Q: What is the target, and where is its binding site?

A: It is a bacterial heme NO-binding domain-containing protein. The site is a largely hydrophobic surface formed by helices and neighbouring strands and loops, with charged residues alongside. All structures and binding effects here are inferred by computation, not measured.

Q: The target sequence is: MKGAVFTELFDYVEDAHGPEFLQETIDAADLPTKGVYATTGTYPTSEMVSLVSVLSNSSGIAVPDLLRVFGEHLFGRFTVSYPALFEGCDDAFSFLASVENVIHMEVRKLYPDAELPTFETAVHTDTHLQLIYRSRRHMGDLCEGLIRGCLAHFEEEAVITRTTLEESPDSVIKFDIEKQPK

The starting design, a three-helix minibinder of 65 residues, is: SEEESEIRVFELALLTYELMKSSPPSEKTKALALMGFKAMFTMDDDAIDEAIELIEDFLEELRSQ

Predicted structure:
């Protein structure tokens, strides 16, 4: 893992919790590096695991929720940095359903040979979107955060239910997104 | 492990965030940020690993200028 990843985490923690909390987190993690990372250096992933674990303990926020909150924050960054991507989309469901086509066009301009992943939209009504994913790894908290960030951008309230349909050999994960009445 | 898988996705998220913070808008920066977003959003393990490598290489290139 590159040192830049660690320094970016530190910038985020400082912005969210202040410099004293960041320093306490670094000290408590008892890292071989002592929290000093060269931007281009390569470091063990175990130091990130230790930092995230200490951050979770110190903040009182479970690791899945930290990842989800960061996913929400990251989506907010996309809306500020690339507002043109959201032109022509009136709601979260329209954007989430169309993401494949829009991103394919933009990426293919510079990376024509890129193999871009796809996902399944199994249900799409005015009030219910169902997304189905197949992964060799169990991941979903950051993805849920991205979905929540999208809903927040469009000022929509929804209940999100994540269900694991199959665990082996691949995980099949389903998100049900159900809009709430005003 | 499941924990290590979530940490790899978090690595991509942090790299994508850094990319969008540190660069003026450009077609290449936009394409890489969108690759990161799509990899995270689709939860595709191979796409996540590819996006990490491409974004890291680009960020290193920027620092050398």
């Amino acid at each position: 893992m590159k040192g830049a990843v660690f320094t970016e985490l530190f910038d985020y923690v400082e912005d969210a919790h202040g410099p004293e909390f960041l320093q306490e987190t670094i000290d408590a993690a008892d890292l071989p590096t002592k929290g000093v990372y060269a931007t281009t250096g390569t470091y063990p992933t175990s130091e990130m695991v230790s930092l995230v674990s200490v951050l979770s303990n110190s903040s009182g926020i479970a690791v899945p929720d930290l990842l989800r909150v960061f996913g929400e924050h990251l989506f907010g960054r996309f809306t500020v940095s690339y507002p043109a991507l959201f032109e022509g989309c009136d709601d979260a469901f329209s954007f989430l359903a169309s993401v494949e086509n829009v991103i394919h066009m933009e990426v293919r301009k510079l990376y024509p040979d890129a193999e871009l992943p796809t996902f399944e939209t199994a249900v799409h009504t005015d009030t219910h979107l169902q997304l189905i994913y197949r992964s060799r790894r169990h991941m979903g908290d950051l993805c849920e955060g991205l979905i929540r960030g999208c809903l927040a951008h469009f000022e929509e309230e929804a209940v999100i239910t994540r269900t694991t349909l199959e665990e082996s050999p691949d995980s099949v994960i389903k998100f049900d997104i159900e809009k709430q009445p005003k | 492990s499941e924990e290590e898988s979530e940490i790899r996705v978090f690595e991509l998220a942090l790299l994508t965030y850094e990319l969008m913070k540190s660069s003026p808008p450009s077609e290449k920066t936009k394409a890489l940020a969108l690759m990161g977003f799509k990899a995270m959003f689709t939860m595709d393990d191979d796409a996540i690993d590819e996006a990490i490598e491409l974004i890291e290489d680009f960020l290193e290139e920027l620092r050398s200028q």

What do the binder mutations L32I and D44V do?

A: The modelled interface deteriorates sharply. In helix 2, L32 rests against target Y111, and loop residue D44 against target P117. Neither replacement keeps a steady contact, perhaps because beta-branched side chains fit poorly here. The starting design remains the parent, meaning the best so far.

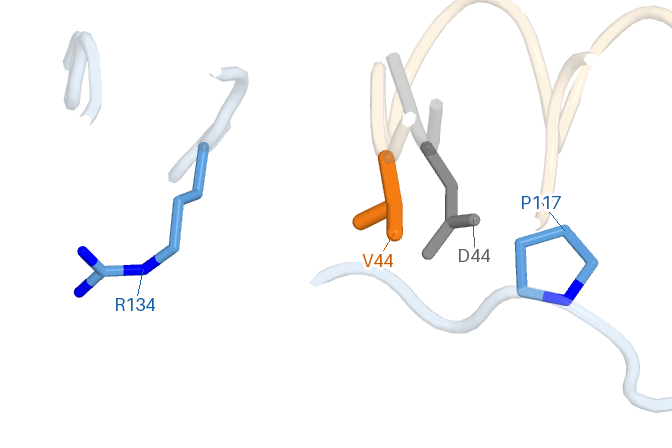
D44V near target P117 and R134, with the old side chain gray, the new one orange and target residues blue. Each close-up shows one of several predicted models, with close polar atoms joined by dashes; the description keeps to bonds found in a majority of the models.

Q: What about K30M with A33V, both in helix 2?

A: The modelled interface improves, and this variant becomes the parent. M30 gives up lysine's salt bridge to target E106 but still touches that residue and target Y82. V33 keeps alanine's contact with Y82 and also reaches target F78. Added hydrophobic packing may outweigh the lost charge pair, though neither mutation can be credited alone.

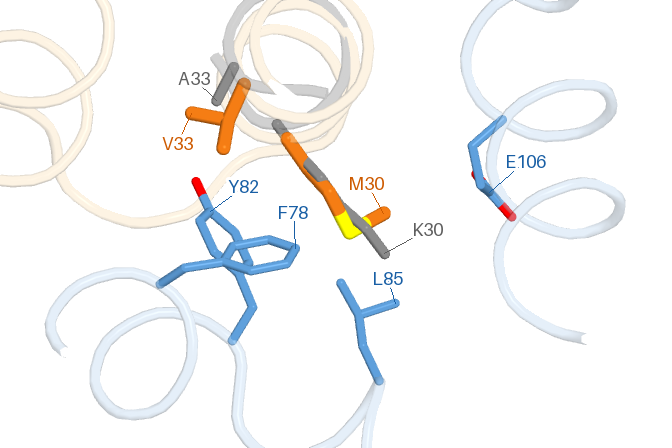
K30M and A33V beside target F78, Y82, L85 and E106.

Q: And K38N with M43G?

A: Both are carried forward, as the modelled interface improves again. N38 loses a salt bridge to target E100 but retains contact with target I103 and L116 and a hydrogen bond to the P117 backbone. In the loop, G43 trades methionine's packing around target Y133 and M139 for a backbone hydrogen bond to S135. Smaller residues may let this segment settle better.

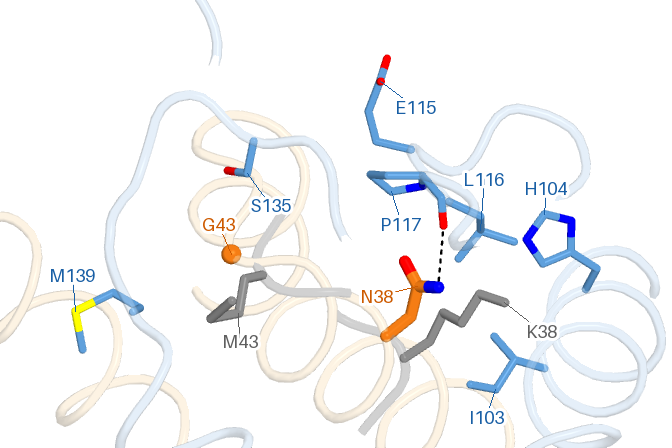
K38N and M43G with target I103, L116, P117, S135 and M139.

Q: How do E6R and M35R fare?

A: The modelled interface is essentially unchanged, so the parent stays. In helix 1, E6 touches target M139 and lies near the like-charged D141; R6 instead meets target L67 and H138. R35 preserves methionine's contacts with target V107 and Y111, plausibly through its aliphatic stem.

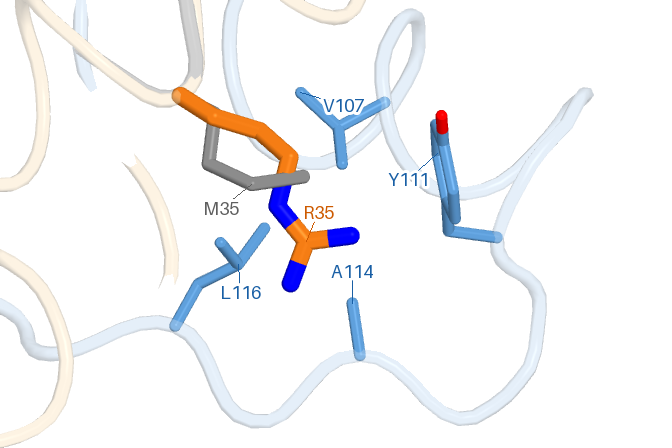
M35R near target V107, Y111, A114 and L116.

Q: What happens with K28E and G36A?

A: The modelled interface holds level, and neither is kept. K28 only grazes target L110 and Y111, while E28 hydrogen-bonds to Y111 without evident net benefit. Binder position 36 makes no steady contact either way.

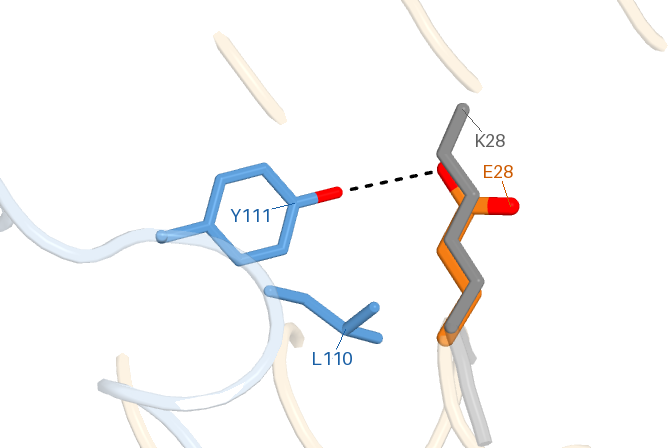
K28E beside target L110 and Y111.

Q: And E11D with D44A?

A: This pair makes the modelled interface deteriorate and is dropped. In helix 1, E11 touches target M1 and V5, but the shorter aspartate reaches only M1. A44 still meets target P117, so lost reach at position 11 is one possible cause.

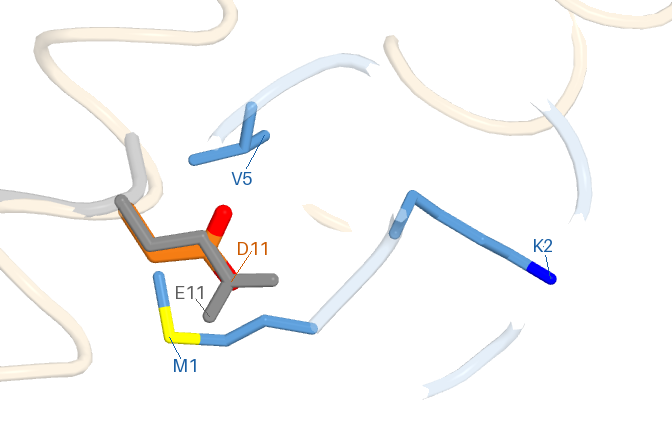
E11D near target M1, K2 and V5.

Q: What do E6L and F41L do?

A: The modelled interface deteriorates, leaving the parent in place. L6 contacts target V63 instead of M139. In helix 2, F41 sits among target L96, Y133, C143 and L146; leucine loses L96, though it gains F119 and a backbone hydrogen bond to Y133. This pocket may prefer an aromatic ring.

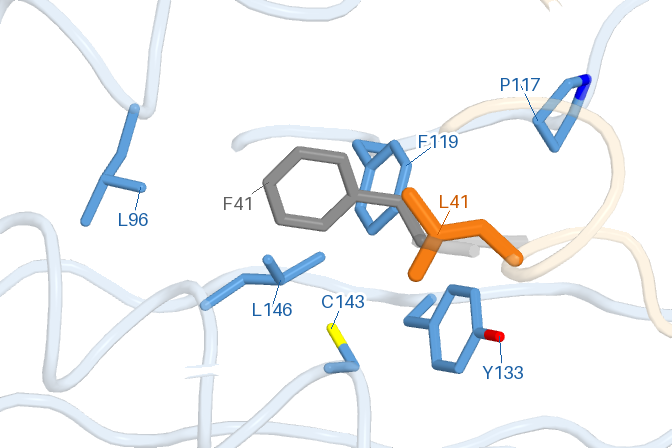
F41L among target L96, F119, Y133, C143 and L146.

Q: How about E6Y with E56S?

A: There is no clear change in the modelled interface, and the parent stands. Y6 keeps target M139 and adds the hydrophobic V52, V63 and L67. In helix 3, S56 largely loses glutamate's contact with target K2. The two effects may cancel.

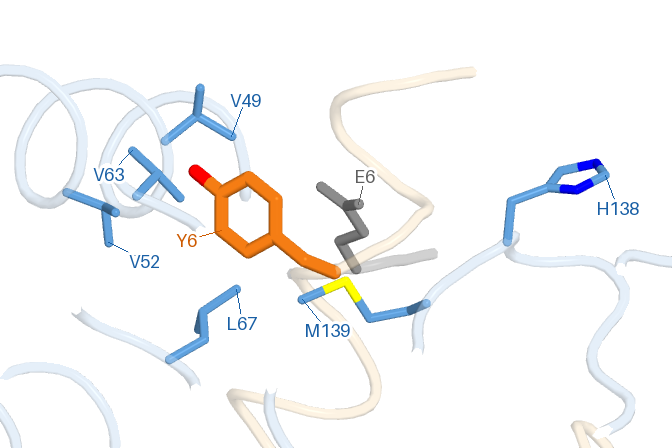
E6Y with target V52, V63, L67 and M139.

Q: What follows from M20W and A47K?

A: The modelled interface deteriorates severely, so both are discarded. In helix 1, M20 nestles among target R77, F78, S81 and Y82, whereas tryptophan retains only R77, suggesting that the rigid ring fits poorly. K47 swaps alanine's packing against target E115 and P117 for a hydrogen bond to the E115 backbone.

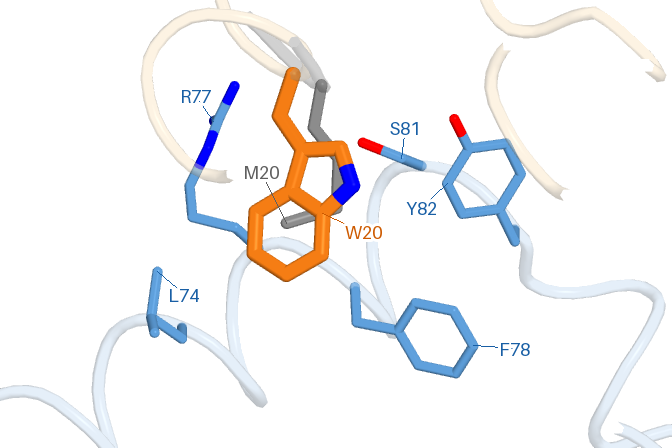
M20W beside target R77, F78, S81 and Y82.

Q: And S5E with I48V?

A: This variant is rejected because the modelled interface deteriorates greatly. S5 lies against target R137 and makes a backbone hydrogen bond to it, while E5 hardly reaches it. Binder position 48 is marginal with either residue. Binder F10 also loses target M48 and F70, hinting that helix 1 shifts.

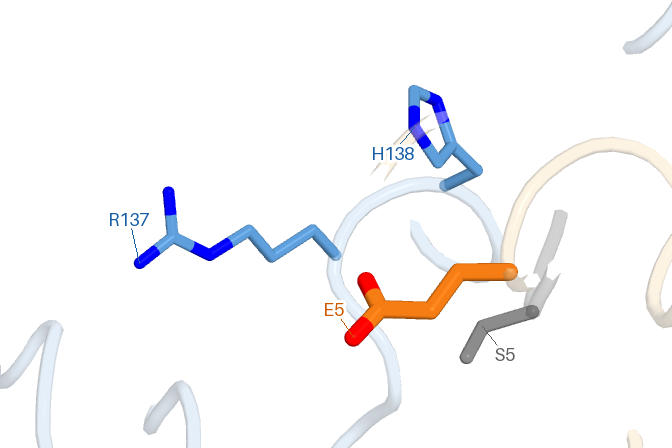
S5E near target R137 and H138.

Q: What about R8Q and P25Y?

A: The modelled interface deteriorates, and neither is retained. R8 skims target R137 and Q8 skims target T45, while loop position 25 meets target Y82 either way. These contacts explain little, though proline's rigidity may help shape the loop.

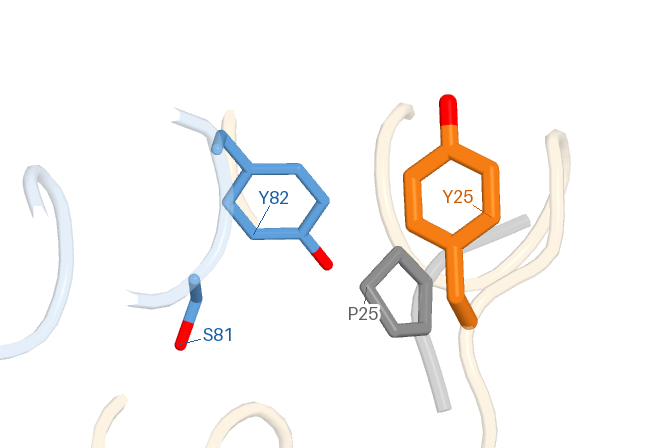
P25Y beside target S81 and Y82.

Q: How does E2Q with N38H compare?

A: The parent stays, since the modelled interface deteriorates. Neither E2 nor Q2 has a steady target contact. H38 keeps asparagine's interactions and adds packing against target P117, so the local contacts do not account for the decline.

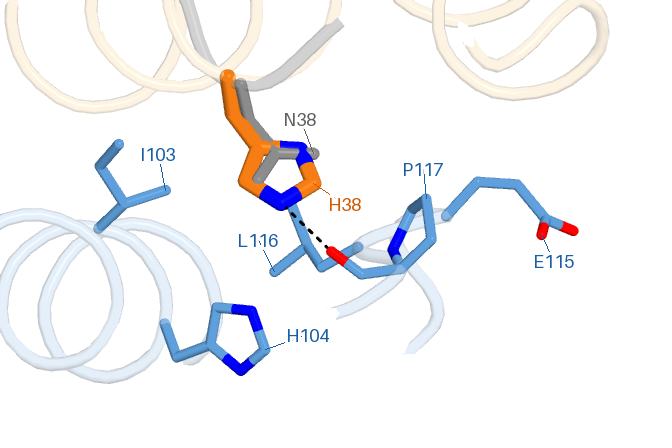
N38H with target I103, L116 and P117.

Q: And T42V with E56D?

A: Here too the modelled interface deteriorates, and the pair is dropped. V42 extends threonine's packing from target P117 to T118 and F119 but loses a backbone hydrogen bond to target S135. D56 still touches target K2. The extra packing may not repay the lost bond.

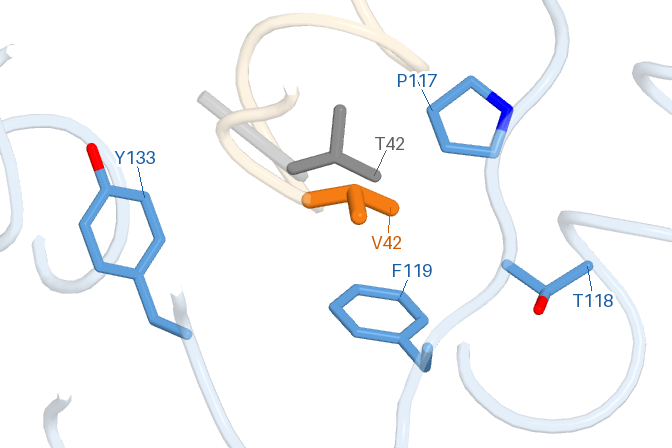
T42V near target P117, T118, F119 and Y133.

Q: What does E6R do when paired with D45P?

A: The modelled interface improves, making this variant the parent. R6 touches target L67 instead of M139 and removes the like-charge pairing with target D141. P45 replaces a salt bridge to target R137 with packing, and proline may suit the start of helix 3. Since E6R gives no net gain alongside M35R, charge relief alone is an uncertain explanation.

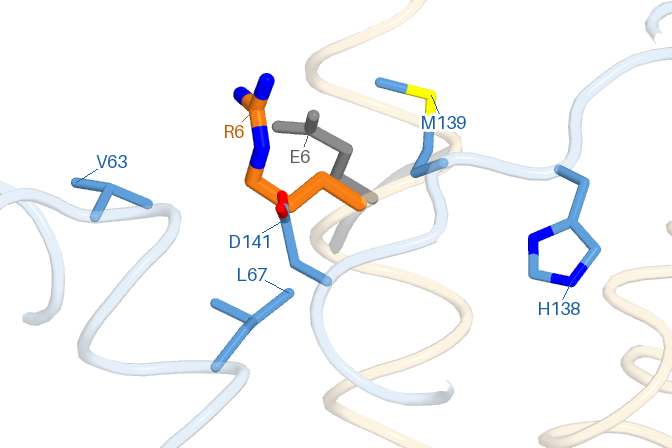
E6R among target V63, L67, H138, M139 and D141.

Q: What about M30F and N38G?

A: With these the modelled interface deteriorates, so neither is kept. F30 holds target Y82 and E106 but loses L85, which methionine reaches in this parent. G38 gives up the hydrogen bond to target P117 and most packing against target I103 and L116, probably leaving a gap.

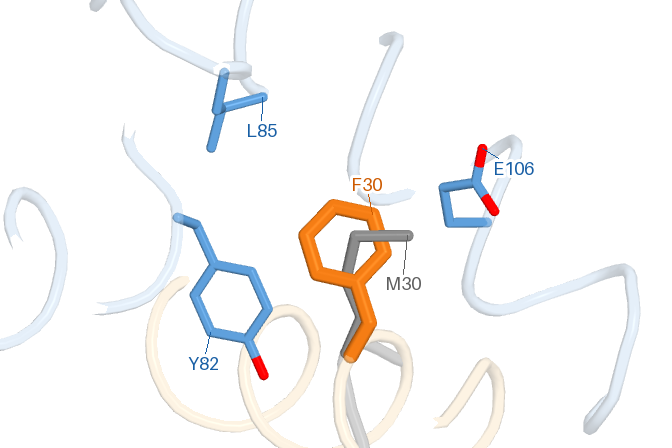
M30F beside target Y82, L85 and E106.

Q: And V9I with L54Y?

A: The modelled interface stays much the same, and the parent is retained. V9 only brushes target L67 and L142, while I9 rests against M139 and L142. Binder position 54 meets target Y111 with either side chain. Closer packing brings no evident gain here.

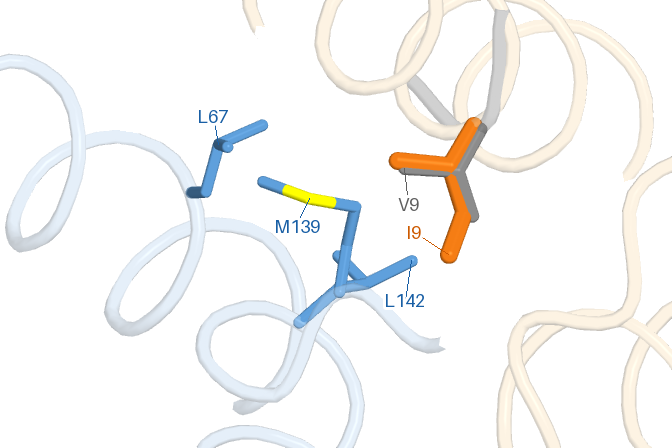
V9I near target L67, M139 and L142.

Q: What happens with M40W and E56R?

A: The modelled interface deteriorates steeply, and the variant is discarded. M40 lies against target L74 and L142; tryptophan loses L74 and adds G71 and L146, possibly crowding the site. R56 still touches target K2 but now places two positive charges together. Either could contribute.

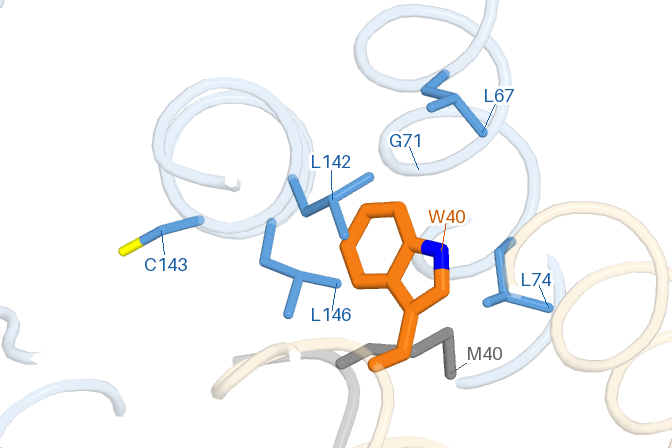
M40W among target G71, L74, L142 and L146.

Q: Which design is best overall?

A: The one carrying E6R, K30M, A33V, K38N, M43G and D45P. Its modelled interface improves greatly on the start and is predicted with confidence.

Its sequence is: SEEESRIRVFELALLTYELMKSSPPSEKTMALVLMGFNAMFTGDPDAIDEAIELIEDFLEELRSQ

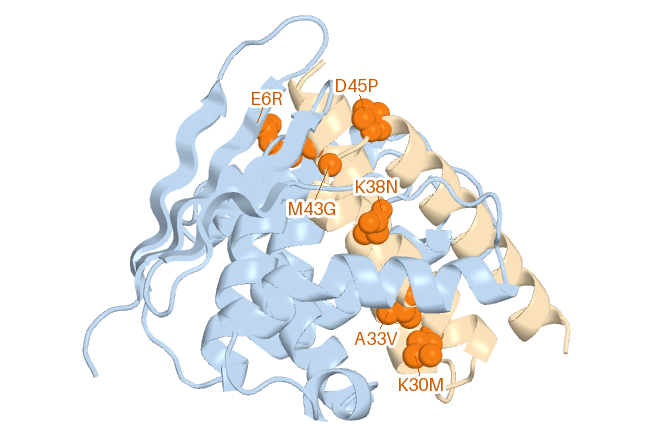
The final complex, with the target pale blue, the binder pale orange and side chains that differ from the start as orange spheres.

Q: What does this target want from a binder?

A: The predictions favor a hydrophobic face spanning two helices. On binder helix 1, I7, F10 and L14 cover target V5, L9, M48, V52 and F70, while Y17 hydrogen-bonds to target H73 and K21 pairs with target E8 and D11. Flexible methionines at binder 20 and 30 and a compact valine at 33 suit the patch around target F78 and Y82. Binder F37, M40 and F41 supply aromatic and flexible packing around target L74, L142 and L146.

They also favor asparagine at binder 38 and glycine at 43, hydrogen-bonding to target P117 and S135, and arginine at 6 together with proline at 45. Because mutations come in pairs, each preference is an inference. With that caution, the predictions argue against tryptophan at binder 20 or 40, glutamate at 5, beta-branching at 32 and 44, shorter side chains at 11 or 41, and removing the side chain at 38.